# Minibinder design against a TIGR01244 family phosphatase

Target, a TIGR01244 family phosphatase from Cyanophyceae (possibly one domain of the protein): MVQPKALADDFSVSPQLTEADFAELAAAGYKTVINNRPDGEEPGQLTAAAAQQLAQAQGLNYVHIPVKMPELTPAIVDQFSAAMADNPGPILAHCKSGTRSCLLWTLVAAKHNTMPLEELMQHTAQSGYDLTRMRPLIEQYINAG

Starting design, an 84-residue minibinder: QNERDELERAFERKERLFRRVFKEAAEEEPDRKFFREMRRKFERFFRLFRRLLKRGLKRKELRKLFEEIKEYFRIFLSYRFRDD

Backbone model:
Amino acid sequence: MVQPKALADDFSVSPQLTEADFAELAAAGYKTVINNRPDGEEPGQLTAAAAQQLAQAQGLNYVHIPVKMPELTPAIVDQFSAAMADNPGPILAHCKSGTRSCLLWTLVAAKHNTMPLEELMQHTAQSGYDLTRMRPLIEQYINAG
Amino acid sequence: QNERDELERAFERKERLFRRVFKEAAEEEPDRKFFREMRRKFERFFRLFRRLLKRGLKRKELRKLFEEIKEYFRIFLSYRFRDD
Repeated sequence: MVQPKALADDFSVSPQLTEADFAELAAAGYKTVINNRPDGEEPGQLTAAAAQQLAQAQGLNYVHIPVKMPELTPAIVDQFSAAMADNPGPILAHCKSGTRSCLLWTLVAAKHNTMPLEELMQHTAQSGYDLTRMRPLIEQYINAG
Repeated sequence: QNERDELERAFERKERLFRRVFKEAAEEEPDRKFFREMRRKFERFFRLFRRLLKRGLKRKELRKLFEEIKEYFRIFLSYRFRDD
């Protein structure tokens, strides 16, 4: 049973989805799934191709924007931002634990100056995602721009 | 030249980022053997890059070394965030 953690109106994150979760997300009113997990991180991991078919069968939009932490770039953050803007909400984004999806949301929010970084990180921690270990990466992203 | 200056600035940004990420990892990660070895390796790379830059080596050679530095940083980050 998936238990999404809301980060904003119409945007939530979760750990890896199972096959059964797609029908549940559709029943809960979600319209879009964004998968931030590269295929093959774990044995038996549901592939993006299979997940896309499951999502389509439920009428969900499906977007695969795989992220490995060493390969995070402003272009990937922009791609994620565009996916959030171009797809109907409510949106559920996931990776393995939800942390990478939460990080991407945080970087988009920081780029748009939605709130101060300290407030963003407190907000994500209250939602269950402690981004402290990633603070230098977040700051590098904000200060590079 | 502009390309050499951009490579130097990119190197400096990467070095600063590594030091910040590494400082946090060294304080928090219980398995310090991997991080000590990576610190030593990166310090050698940083010294070599500065030495070669000072000697005025060609852009191709500096870029090749910088790509190696980036690859080892990828390895470090993959290990650091292996559970996320």

The site on the target combined loop residues M69, P70 and C95 to S97 with helical residues T99, R100 and a stretch from T132 to Q140. From the binder's first helix, L17, R20 and V21 lay against target P136, with R20 also forming a salt bridge to target E139, and E24 rested on target R133. From its third helix, R74 and L77 covered target P70, R80 met target R133, and F81 sat among target M69, R133, M134 and L137. The binder's last residue, D84, hydrogen-bonded through the backbone to target S97 and R100, touched T99 and M134, and formed a salt bridge with R133.

Every structure and effect reported here came from prediction, not measurement. Each trial changed binder residues in the baseline, the best design up to that point.

## Trial 1: F81E/D83E

With F81E/D83E, computed binding went down sharply. The variant could not be placed reliably on the target. Binder F81 had filled a largely nonpolar patch formed by target M69, M134, L137 and the side chain of R133, where a charged glutamate would probably be costly to bury. D83, in the binder's tail, had only grazed target K96, making it the less likely cause. The starting design remained the baseline.

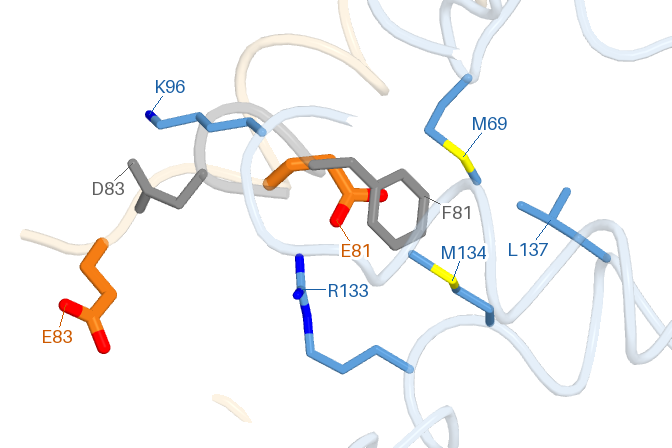
F81E/D83E laid onto the earlier design's pose, with old side chains in gray, new ones in orange, and target M69, K96, R133, M134 and L137 in blue. Each close-up shows one of several predicted models, with close polar atoms joined by dashes; the text follows the consensus of the predictions, so the two can differ.

## Trial 2: L77Q/D84Y

The L77Q/D84Y variant was expected to be a weaker binder. Its position on the target was uncertain, leaving only the old contacts to interpret. Glutamine put a polar amide where binder L77 had covered the ring of target P70, and tyrosine may have been too bulky for the space D84 occupied beside target T99 and M134. Neither change was kept.

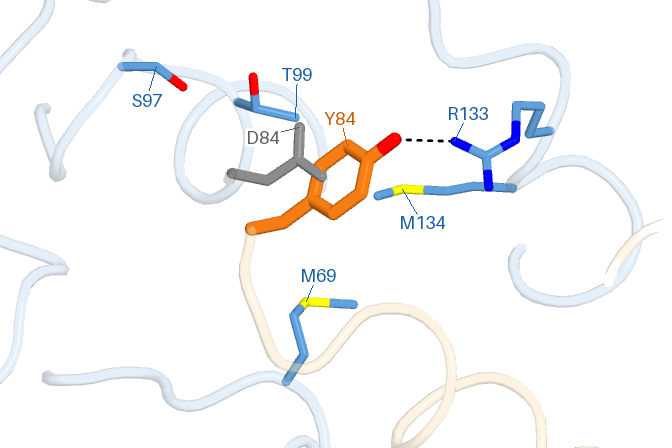
D84Y with target M69, S97, T99, R133 and M134.

## Trial 3: R13Y/L17A/D84N

R13Y/L17A/D84N came out far behind in the prediction. No dependable binding arrangement emerged. Binder L17 had spanned target P136, L137 and Q140, a surface that alanine is probably too short to cover. D84N removed the charge that paired with target R133, while R13 had scarcely reached target Q140. The loss could not be assigned to one change, and all were dropped.

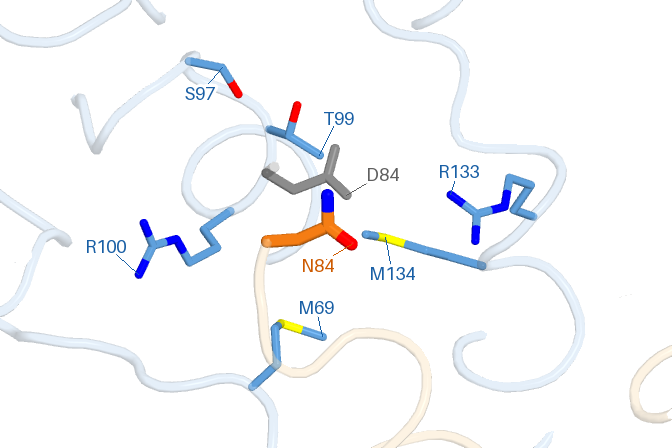
D84N with target S97, T99, R100, R133 and M134.

## Trial 4: E24L/S78M

E24L/S78M scored far below the baseline and was discarded. The model found no convincing placement for it. Binder E24 had rested against target R133, and leucine removed a negative charge near that arginine. In the third helix, S78 had only brushed target P70, and the longer methionine may have crowded that loop. These modest contacts did not clearly explain so large a drop.

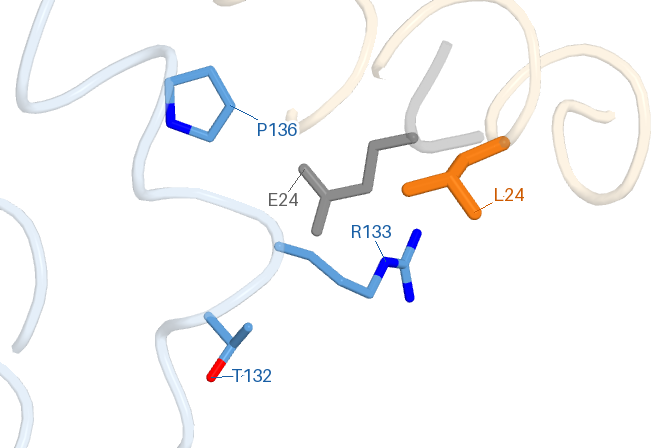
E24L with target T132, R133 and P136.

## Trial 5: R13N/R80L

The pair R13N/R80L was predicted to be helpful. Binder R80 had held its positive charge close to that of target R133. Leucine preserved the packing and the backbone hydrogen bond to R133 without the repulsion, a plausible source of the gain, although it was not tested alone. N13 made no lasting contact with the target, and binder V21 gained packing against target L137. This variant became the baseline.

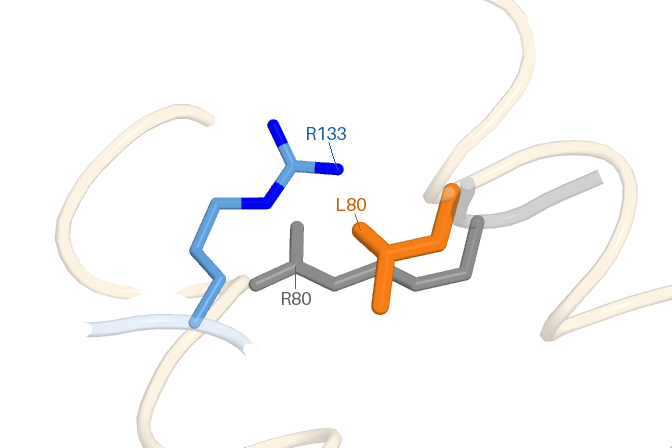
R80L with target R133.

## Trial 6: E24Q/L80F/R82I

Computed binding fell steeply with E24Q/L80F/R82I. The complex was too uncertain for new contacts to be read. Binder L80 had fitted against target R133, and a rigid phenyl ring may have suited that space less well. E24Q neutralized a residue lying on target P136, and R82I altered a tail residue that hardly met target K96. The baseline stood.

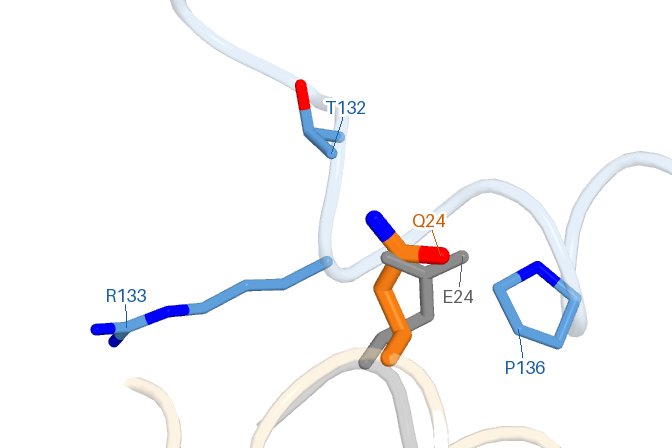
E24Q with target T132, R133 and P136.

## Trial 7: E28V/R82F

E28V/R82F was expected to be a much weaker binder. It had no well-defined position on the target. Binder E28 and R82 had made only glancing contact with target R133 and K96, respectively, so the contacts offered little explanation. Both changes put a hydrophobic side chain in place of a charged one at the rim, where exposure to water may have counted against them. Neither was retained.

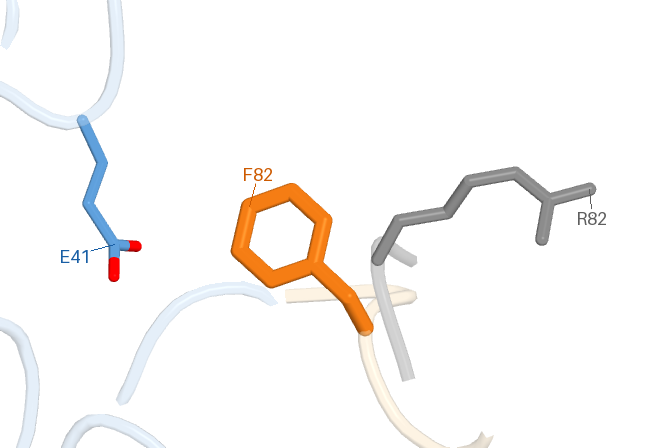
R82F with target E41.

## Trial 8: V21I/E28Y

V21I/E28Y was predicted to be harmless, finishing about level with the baseline. Binder I21 covered target P136 and L137 just as valine had, and Y28 lay against target R133, which glutamate had only skimmed. Binder R82 gained a backbone hydrogen bond to target K96, but L80 lost its packing on R133. Gains and losses may have cancelled, and the baseline was unchanged.

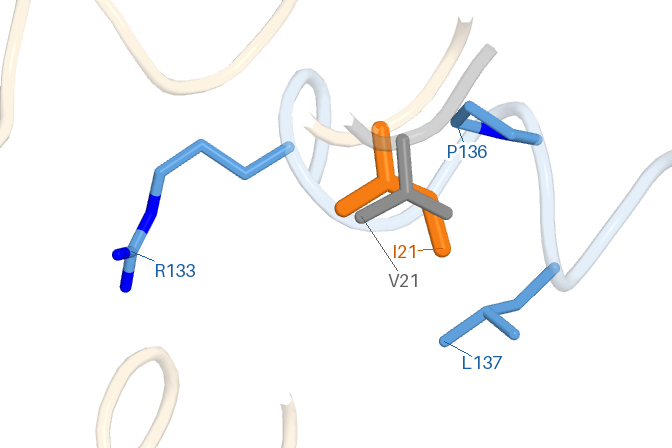
V21I with target R133, P136 and L137.

## Trial 9: E6R/L77I

E6R/L77I came out ahead in the prediction. Binder L77 had packed against target P70, whereas isoleucine reached both P70 and M69. Branching closer to the backbone apparently suited this nonpolar loop surface. Position 6 had no persistent target contact before or after, though an indirect effect of its charge reversal could not be excluded. Both changes were carried forward.

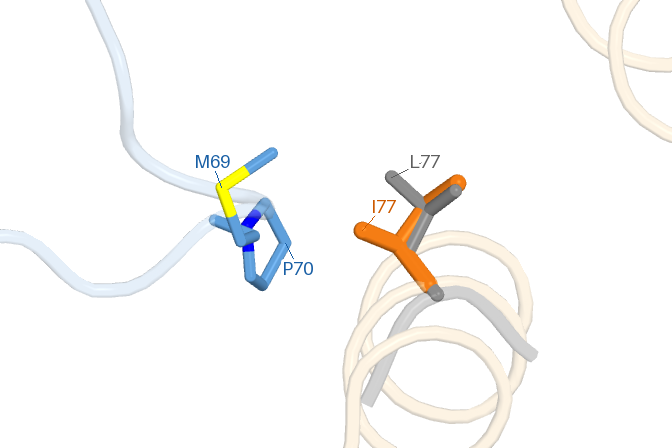
L77I with target M69 and P70.

## Trial 10: E28D/L80N/D84N

Computed binding went down with E28D/L80N/D84N. Binder D28 gained a salt bridge to target R133, and N80 traded leucine's packing on that arginine for another hydrogen bond. N84 still touched target T99 and M134 but lost the salt bridge to R133 and one of two hydrogen bonds to S97. The new polar contacts apparently did not repay these losses, perhaps because such groups must shed water to interact. The variant was set aside.

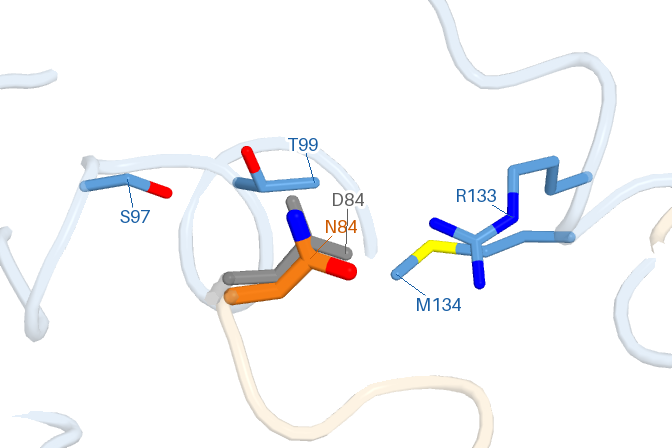
D84N with target S97, T99, R133 and M134.

## Trial 11: A25N/R74K/F81Y

A25N/R74K/F81Y scored above the baseline. Binder A25 had no regular contact with the target, but asparagine packed against target R133 and hydrogen-bonded to both its side chain and its backbone. Y81 retained all of phenylalanine's packing and added a hydrogen bond to the R133 backbone. K74 lay on target P70 as arginine had, while binder E29 lost a salt bridge to R133.

Engaging R133 from two helices without giving up the aromatic packing probably accounted for the gain, though the changes were not separated. All three entered the baseline.

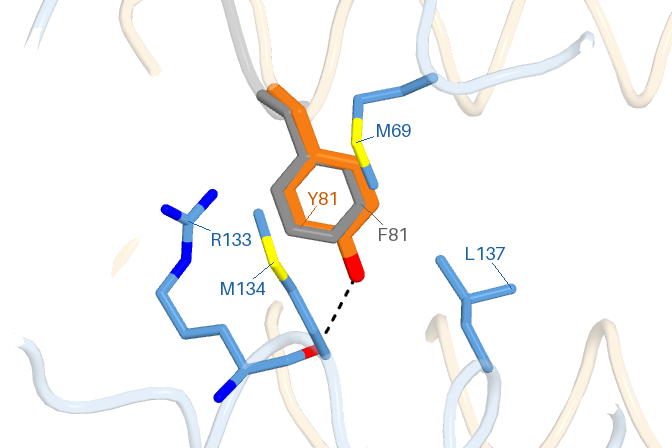
F81Y with target M69, R133, M134 and L137.

## Trial 12: N25D/D84S

N25D/D84S was predicted to be very harmful. Although its charge might seem to suit an arginine, binder D25 lost all of asparagine's contacts with target R133. Aspartate lacks the amide hydrogen donor, which may have been needed for the backbone bond. The small S84 kept its bonds to target S97 but no longer reached M134 or R133.

Elsewhere, binder V21, E24 and L80 lost contacts, and binder K23 came near the like charge of target R133, suggesting a wider shift of the interface. Both changes were rejected.

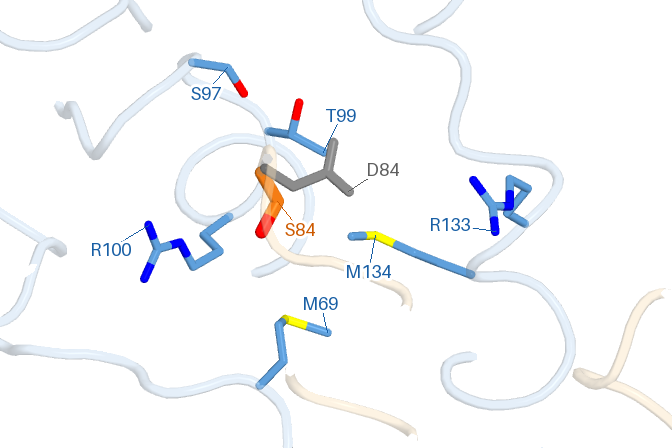
D84S with target S97, T99, R100, R133 and M134.

## Trial 13: E24L/D84V

Computed binding hardly moved with E24L/D84V. Binder L24 touched target R133 and P136, as glutamate had. V84 gave up the bonds to target S97 and the salt bridge to R133, but packed among M69, T99, R100 and M134 and made a backbone hydrogen bond to R100. Nonpolar packing thus seemed able to replace aspartate's polar contacts, although opposing effects of the two changes were possible. The baseline stayed as it was.

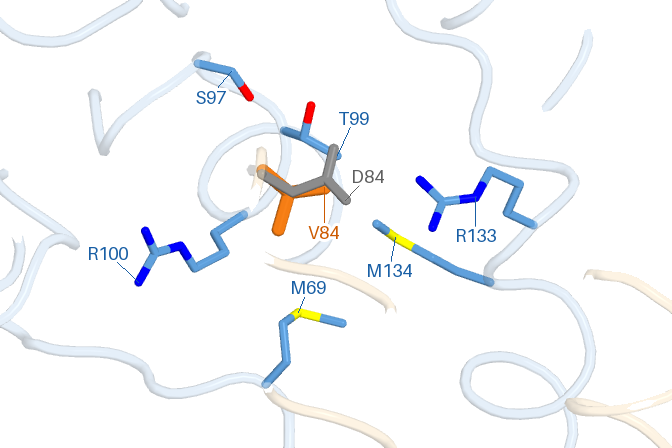
D84V with target M69, T99, R100 and M134.

## Trial 14: L17M/E28R

L17M/E28R scored about the same as the baseline and was not adopted. Binder M17 covered target P136, L137 and Q140, as leucine had. R28 lost glutamate's salt bridge to target R133 but lay along T132 and R133. Binder E29 took up a salt bridge to R133, which may have cushioned the charge reversal, while V21 lost its contact with target L137.

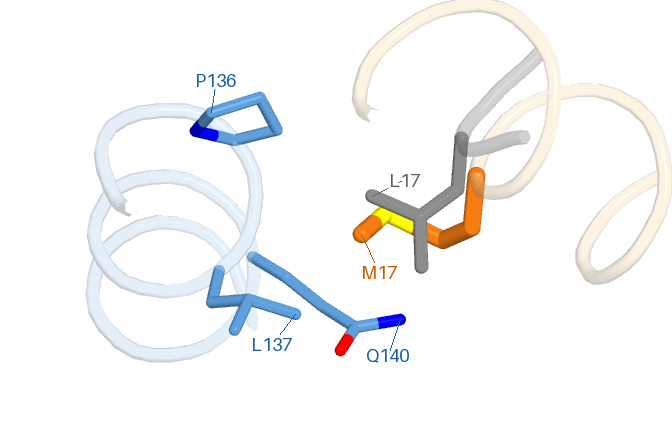
L17M with target P136, L137 and Q140.

## Trial 15: S78G/D84V

The S78G/D84V variant was expected to be a stronger binder. Binder V84 again exchanged aspartate's polar contacts for packing against target M69, T99, R100 and M134, and G78, like serine, only skimmed target P70. Since D84V had brought no net gain in trial 13, either E24L had masked a benefit there or glycine contributed here, perhaps by leaving room beside the P70 loop. The contacts did not settle which. The pair joined the baseline.

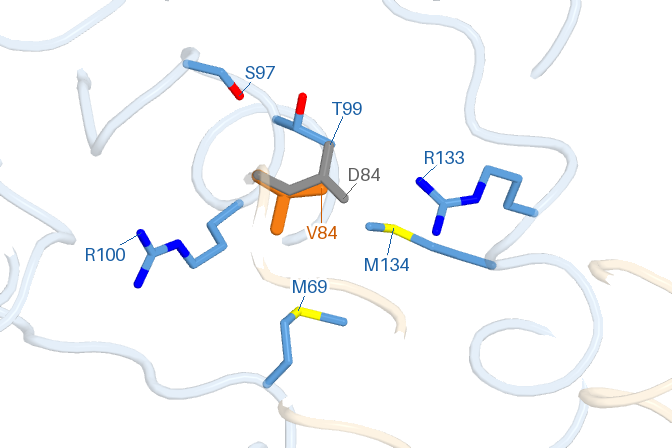
D84V with target M69, T99, R100 and M134.

## Trial 16: D5E/L57K

D5E/L57K was predicted to be neutral. Neither binder position 5, early in the first helix, nor position 57, in a loop, held any sustained contact with the target before or after. That fitted the lack of effect, and the baseline was retained.

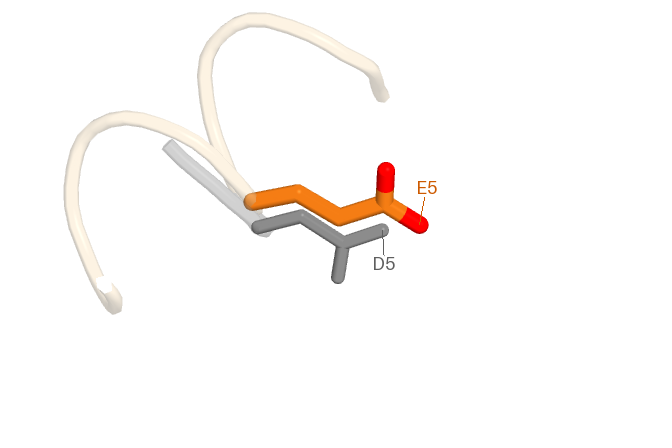
D5E, with no target residue close enough to be drawn.

## Trial 17: E24L/V84W

E24L/V84W came out far behind in the prediction. Binder L24 kept glutamate's contact with target P136. W84 still touched target M69, T99 and M134, reached L131 and hydrogen-bonded through its backbone to S97, but lost R100. Binder F73 and I77 gained contact with target L137, while L17 left Q140. The large indole may have pushed the binder into a poorer fit despite the added contacts, though E24L could have shared the blame. Neither change was kept.

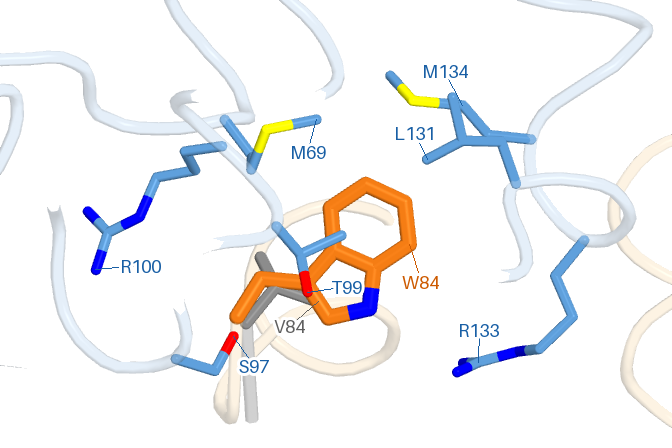
V84W with target M69, S97, T99, R100, L131 and M134.

## The best design

The best design came from trial 15 and carried E6R/R13N/A25N/R74K/L77I/S78G/R80L/F81Y/D84V. It was expected to be a far stronger binder than the starting design, and its interface was predicted with confidence.

Final sequence: QNERDRLERAFENKERLFRRVFKENAEEEPDRKFFREMRRKFERFFRLFRRLLKRGLKRKELRKLFEEIKEYFKIFIGYLYRDV

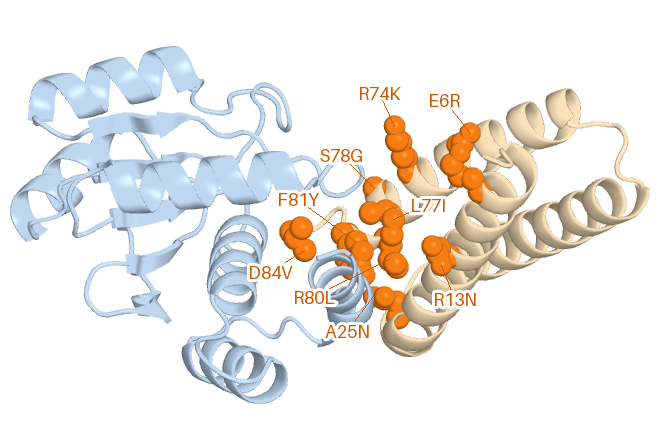
The whole final complex, with the target in pale blue, the binder in pale orange and the side chains that differ from the start as orange spheres.

## What the predictions favored for this target

Every trial combined changes, so the preferences at single positions remain inferences. The predictions favored a binder that surrounded target R133. Binder Y81 filled the patch formed by target M69, M134 and L137 while hydrogen-bonding to the R133 backbone. An amide at binder position 25 added hydrogen bonds, E28 supplied a salt bridge but proved replaceable, and leucine at 80 avoided a close clash of charges.

On either side, they favored medium-sized nonpolar side chains: leucine or methionine at binder position 17 and valine or isoleucine at 21 over target P136 and L137, isoleucine at 77 over target M69 and P70, and a compact valine at 84 among target M69, T99, R100 and M134. At the edges, the best design kept binder R20 paired with target E139, E24 on target P136, and K74 and a minimal G78 beside target P70.

The predictions argued against an acid at binder positions 25 or 81, alanine at 17, glutamine at 77, methionine at 78, hydrophobic residues at 82 and large aromatic rings at 80 or 84. Extra contacts alone did not raise computed binding, and the favored designs generally kept their nonpolar packing while adding to it.